Scientist: The target is a DUF306 domain-containing protein from Hyphomicrobiales.

Target sequence: MNRAFAVVFAGLLAQPAAASEIHLDCERSNQTARVDVDTDRKFLQIMWSEGVAEEYTQGDSYISGPDKSGRKEKVVYVMSMEKSLVTFGTDRLCMEDGAAKCSEQHLRNTLDVGRGELRYNNGDEIAVLACRPAPPGRRF

Starting minibinder: MRDFKDALDQLPNFAPPDQRFRVTFEVDDDPVLETLEGTLRELIEYFQENGKLPQIMESADGSLFLLVLNEESKRLQRVELEPLN

The two are predicted to dock like this:
């Protein structure tokens, strides 16, 4: 009886919001994004106002293709942080040529947490968003 | 997910078709967990039938997982694929 009651659940408020988290609301004139970074889990998520969600974890990958020409590519995610600067993006690497040769592509974005600036490269243009602290979301 | 693709089209790249996996995941972005077992095809079809878009991913250590987008909430969930021997 005392042993069952003495199993007091003291202090197991483990982590609904880990101290390693960075949460930002970012915006420009026609677009907003919620950005969440977890430095212990080494990932970055973006939720764009258009409803597009992206996740960058260092070293994650997927295979793209084969397309109709037979081209097969590996897309590798990059994410790293030094001081207040997060660098993230993709390396698109050739696995198999098709009728047309693969072209490698390396896209890089930066999130400067100290300045509150996201520079996002979609391959065609660079979008620059101003960011400010936001409360944690319920989930990544 | 600029290159998000139908996961069924990617199946030949990842696992023998009879390899089975266990997954544990949160249902509808709630802390209620569900566990399923099946081949990659069966698991992907389950997610697709339930309003989710899975993408087959490989982590840096070579392990497979699904990155699952809930189409309604727009939230992403990492779902580890535990191989069954």

All structures and binding effects here are computed, not measured.

With the starting design as the reference, does Q10Y/A60H compromise recognition of the target?

Colleague: Yes, predicted recognition suffers badly. In binder helix 1, Gln10 hydrogen-bonds to the backbone of target Gly65, whereas Tyr10 just rests against Ser64 and Gly65. In a binder loop, His60 lies on target Gly59, as alanine does. Either larger side chain may fit poorly, but this candidate cannot tell us which.

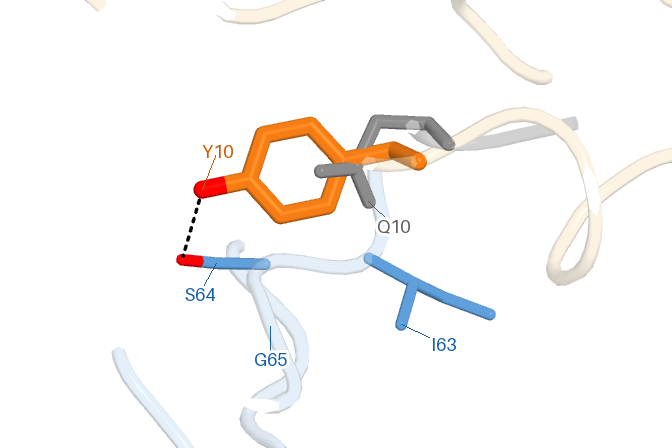
Q10Y beside target Ile63, Ser64 and Gly65, with the old side chain gray, the new one orange and target residues blue. Here and below, any dashes link polar atoms that lie close in one sampled model; the discussion ignores those that don't recur across predictions.

Scientist: Does M57N/S59L/F65A make a stronger binder, a weaker one, or no change?

Colleague: A far weaker one, as modelled. Binder Met57, in strand 3, nestles against target Ser61, Tyr62 and Tyr77; asparagine trades these for contact and a hydrogen bond with Asp60. Binder Phe65 loses its hold on that aspartate as alanine, and Leu59 only grazes it. Lost nonpolar packing is a plausible cause.

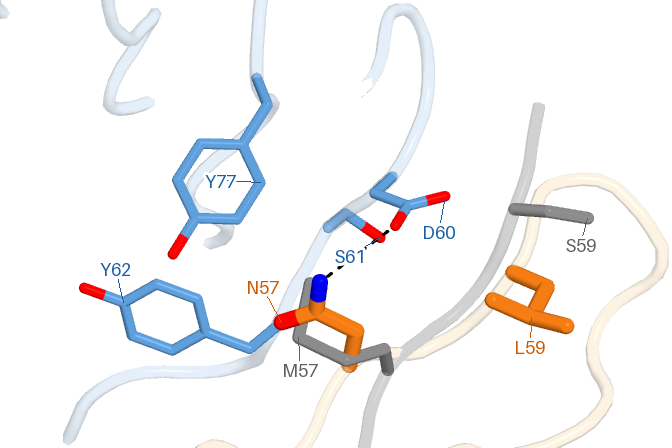
M57N/S59L with target Asp60, Ser61, Tyr62 and Tyr77.

Scientist: Is binding increased, decreased or unchanged with R2Y/D30K?

Colleague: Essentially unchanged in the prediction. Binder Arg2, in the opening loop, only brushes target Glu54. Tyrosine packs against target Tyr62 and Tyr77 and hydrogen-bonds to the Glu55 backbone, but the binder shifts position and there is no net gain. Binder residue 30 has no lasting contact with either charge.

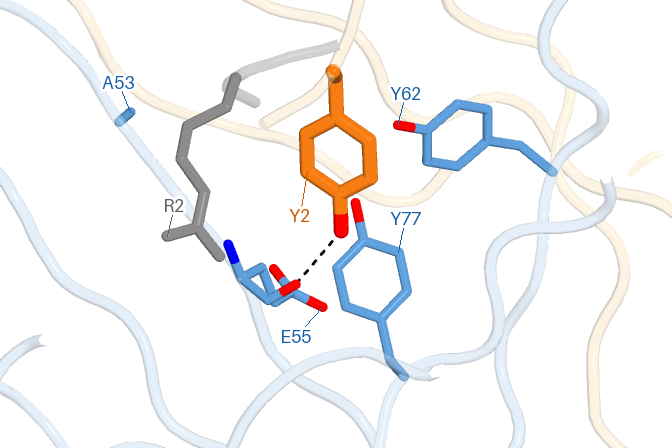
R2Y near target Glu55, Tyr62 and Tyr77, with the old binder laid onto the new pose.

Scientist: Does I56A compromise recognition?

Colleague: No, predicted recognition is about the same. Binder Ile56, in strand 3, only skims target Ser61 and Tyr62, and alanine still skims Tyr62. The branched side chain apparently contributes little to the interface.

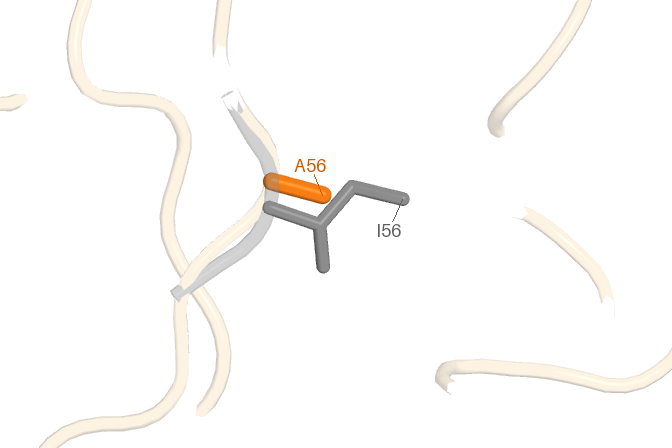
I56A, with no target residue close enough to be drawn.

Scientist: Where does N13Y/D30W fall: stronger, weaker or no change?

Colleague: No real change is predicted, so the starting design remains the reference. Like asparagine, binder Tyr13 touches target Ile63 and hydrogen-bonds to Lys72. Its extra packing on that lysine brings no evident benefit, and binder Trp30 finds no stable partner on the target.

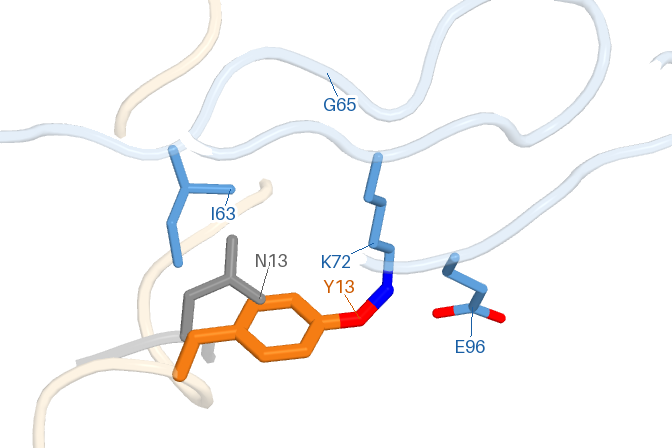
N13Y with target Ile63, Gly65, Lys72 and Glu96.

Scientist: How would you classify the effect of Q10N/F14Y on binding?

Colleague: Predicted binding increases, and this candidate becomes the reference. Binder Tyr14 keeps phenylalanine's contact with target Ile63 and adds a hydrogen bond to its backbone, which a ring hydroxyl is well suited to make. In the same helix, Asn10 keeps the bond to target Gly65, touches Ile63 and bonds to Lys72, while binder Asn13 loses its own bond to that lysine. Either substitution could be responsible.

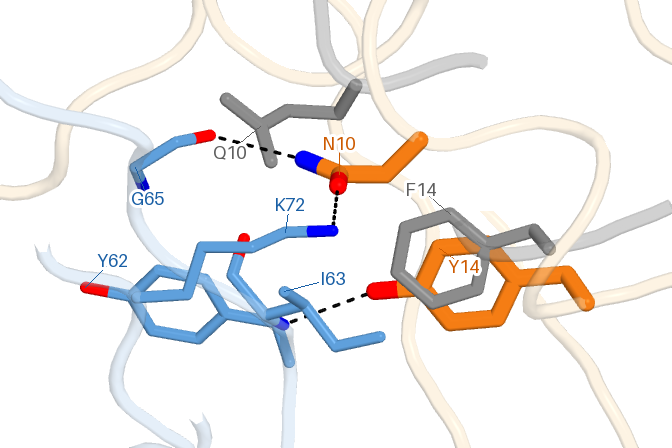
Q10N/F14Y with target Tyr62, Ile63, Gly65 and Lys72.

Scientist: Does the reversal N10Q compromise recognition?

Colleague: No, computed recognition holds, and the reference keeps Asn10. Binder Gln10 makes only glancing contact with target Ile63 and Gly65, losing asparagine's hydrogen bonds, while binder Asn13 regains its bond to target Lys72. This candidate differs from the start only by F14Y, so tyrosine probably accounts for the previous gain.

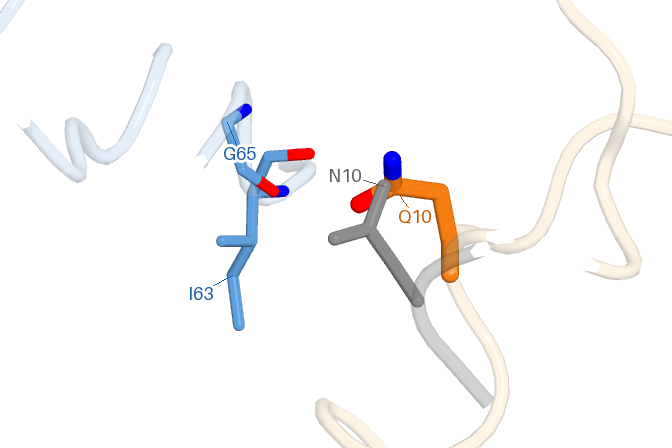
N10Q near target Ile63 and Gly65, with the old binder laid onto the new pose.

Scientist: Is R2P a stronger binder, a weaker one, or neither?

Colleague: Stronger, by prediction, and Pro2 joins the reference. Before the substitution, binder Arg2 lies against target Tyr62 and Tyr77, hydrogen-bonding to Tyr77 and the Glu55 backbone. Proline keeps only the Tyr62 packing, while binder Leu76 gains contact with target Glu55. The contacts do not readily explain the gain; proline may help by stiffening the loop.

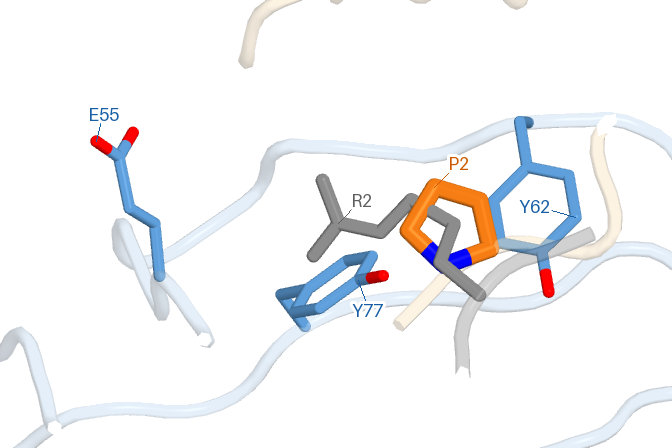
R2P with target Glu55, Tyr62 and Tyr77.

Scientist: Does A60T increase binding, decrease it, or leave it unchanged?

Colleague: It decreases predicted binding, so alanine stays. Both binder residues sit on target Gly59, but with threonine, binder Leu76 loses touch with target Glu55. Glycine lets a partner approach its backbone closely, and a branched side chain may be too bulky there. That would also fit the earlier candidate containing His60.

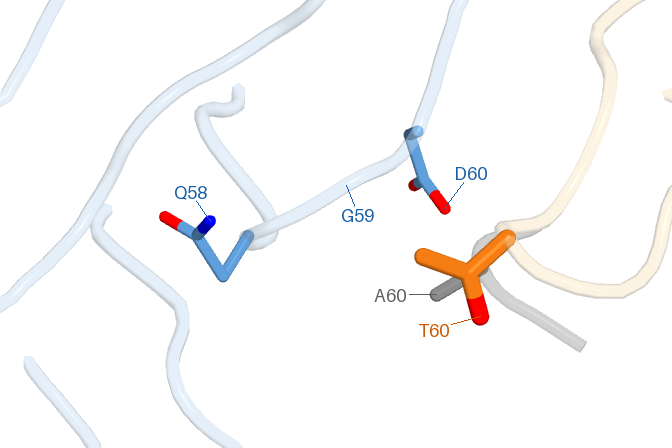
A60T with target Gln58, Gly59 and Asp60.

Scientist: Does P31G compromise recognition?

Colleague: No, it is expected to be largely unaffected. Neither proline nor glycine in this binder loop engages the target consistently. Binder Arg75 is no longer close to the like charge of target Arg138, but binder Leu76 loses contact with target Glu55. The reference stands.

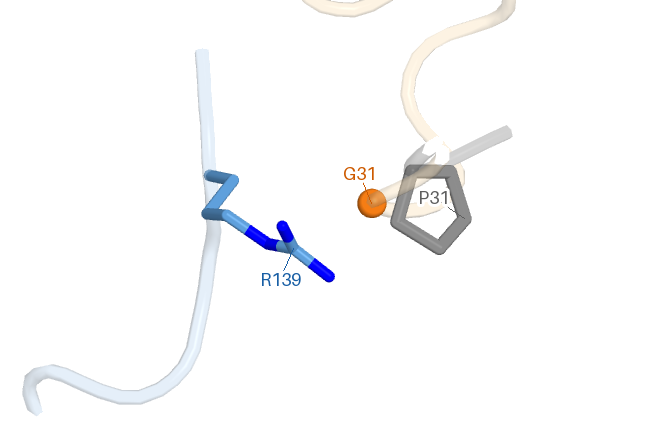
P31G with target Arg139.

Scientist: Which bin does N10Q/L11I/Q55H belong in: stronger, weaker or no change?

Colleague: Stronger in the prediction, and all three substitutions enter the reference. Binder Gln10 retains the bond to the target's Gly65 backbone but gives up Ile63 and Lys72. Binder Ile11, like leucine, has no persistent target contact, and His55 in strand 3 meets target Tyr62, as glutamine does. Histidine's ring may suit that tyrosine, or isoleucine may settle the helix, but neither is tested alone.

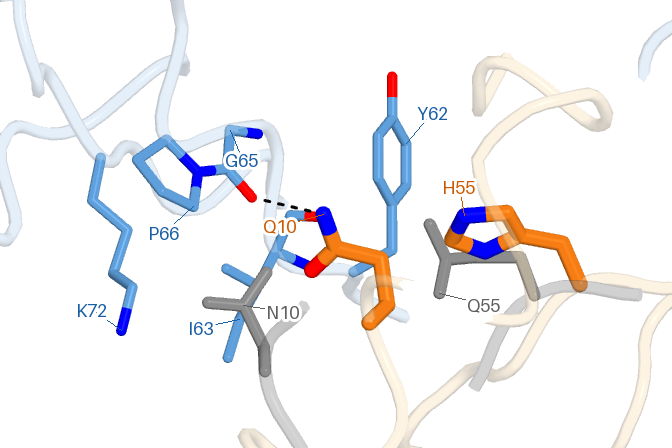
N10Q/Q55H with target Tyr62, Ile63, Gly65 and Lys72.

Scientist: Is binding increased, decreased or unchanged by L67I?

Colleague: About unchanged, as computed. Both isomers, in binder strand 4, only graze target Glu55, so moving the branch probably matters little. Elsewhere, binder Met57 gains contact with target Ser61 while binder His55 loses target Tyr62.

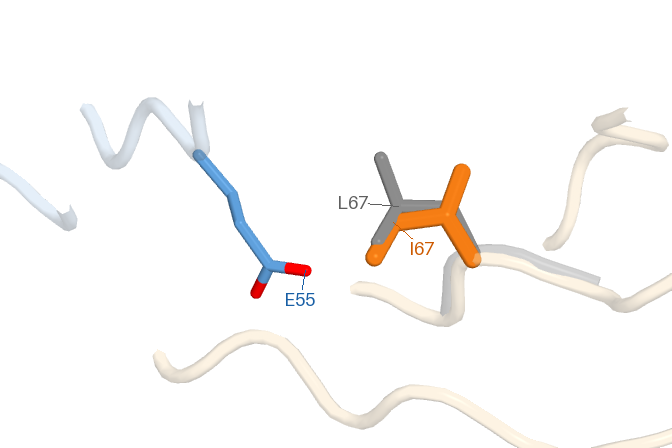
L67I beside target Glu55.

Scientist: Does L76F compromise recognition?

Colleague: No, predicted recognition is much the same, and leucine stays. In binder strand 5, Leu76 covers target Ala53 and Glu55, and phenylalanine also reaches Glu54. There seems to be room for a ring, but no reward for the added surface.

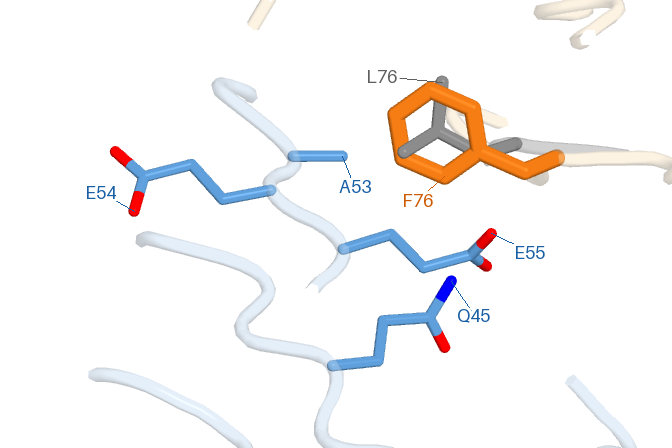
L76F with target Gln45, Ala53, Glu54 and Glu55.

Scientist: And D6E/H55Q/M57N: stronger, weaker or no change?

Colleague: Far weaker, by prediction. Binder Gln55 loses histidine's contact with target Tyr62, and Asn57 scarcely reaches Tyr62 and Tyr77, against which methionine packs. Binder residue 6 has no steady partner before or after. Both candidates containing M57N fare badly, suggesting that these target rings need a long nonpolar neighbor, although each carries other substitutions too.

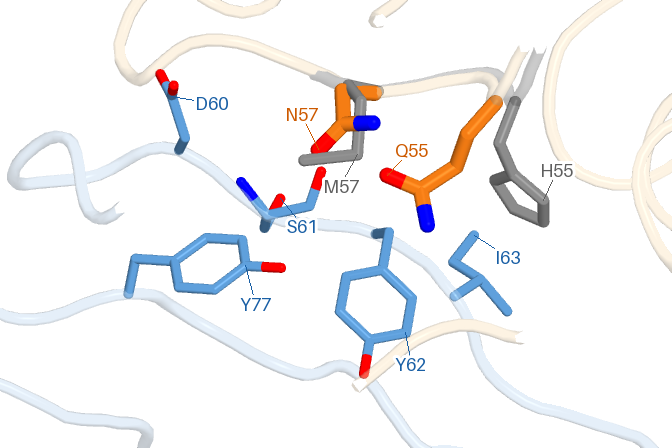
H55Q/M57N with target Asp60, Ser61, Tyr62, Ile63 and Tyr77.

Scientist: How would you classify F25Y/L43I?

Colleague: Modelled binding is essentially unchanged. Binder positions 25, in strand 1, and 43, in helix 2, make no sustained target contact in either form, and both substitutions are conservative. Neither is kept.

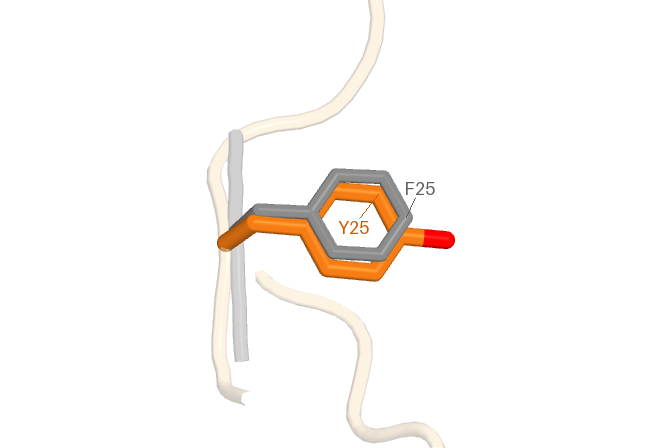
F25Y, with no target residue close enough to be drawn.

Scientist: Does N13D/L69F/L76I compromise recognition?

Colleague: Yes, predicted recognition is compromised. Binder Asp13 still touches target Ile63 and turns the Lys72 hydrogen bond into a salt bridge. However, binder Phe69 in strand 4 loses leucine's packing on target Val52 and only brushes Gly51 and Ala53, while binder Ile76 keeps target Ala53 but loses Glu55. Lost packing may outweigh the charge pair, though the effects cannot be separated.

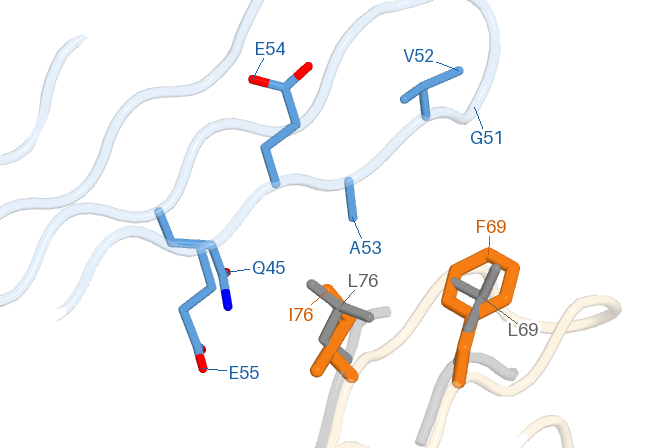
L69F/L76I with target Gly51, Val52, Ala53 and Glu55.

Scientist: Which candidate is best overall?

Colleague: The one carrying R2P/L11I/F14Y/Q55H relative to the start, with position 10 back at glutamine. It is predicted to bind far better than the starting design, and its interface is modelled with confidence.

Its sequence: MPDFKDALDQIPNYAPPDQRFRVTFEVDDDPVLETLEGTLRELIEYFQENGKLPHIMESADGSLFLLVLNEESKRLQRVELEPLN

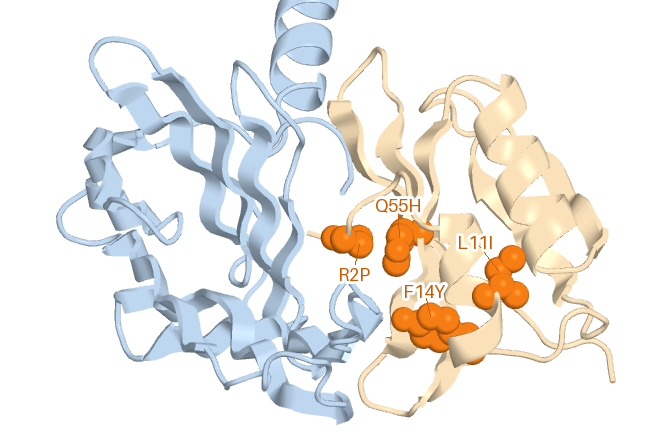
The final complex, with the target pale blue, the binder pale orange and side chains that differ from the start as orange spheres.

Scientist: What does this target want from a binder?

Colleague: The predictions favor close cover of the target strand from Gly59 to Ile63. Binder Glu58 pairs backbone to backbone with target Ser61. Binder Pro2, His55 and Met57 gather around target Tyr62, with the methionine also reaching Tyr77, which suggests compact rings at 2 and 55 and a long nonpolar chain at 57. In binder helix 1, tyrosine is favored at 14, where it both packs and hydrogen-bonds at target Ile63, while amides at 10 and 13 bond to target Gly65 and Lys72.

Alongside, binder Phe65 and Arg78 meet target Asp60 with a ring and a positive charge. Binder Leu69 and Leu76 supply nonpolar cover for target Val52, Ala53 and Glu55, with phenylalanine tolerated at 76.

The predictions argue against enlarging binder Ala60 and, less cleanly, against a short polar residue at 57 or sacrificing packing at 65, 69 and 76. Substitutions away from the interface mostly make little difference, and extra contacts alone do not ensure stronger predicted binding.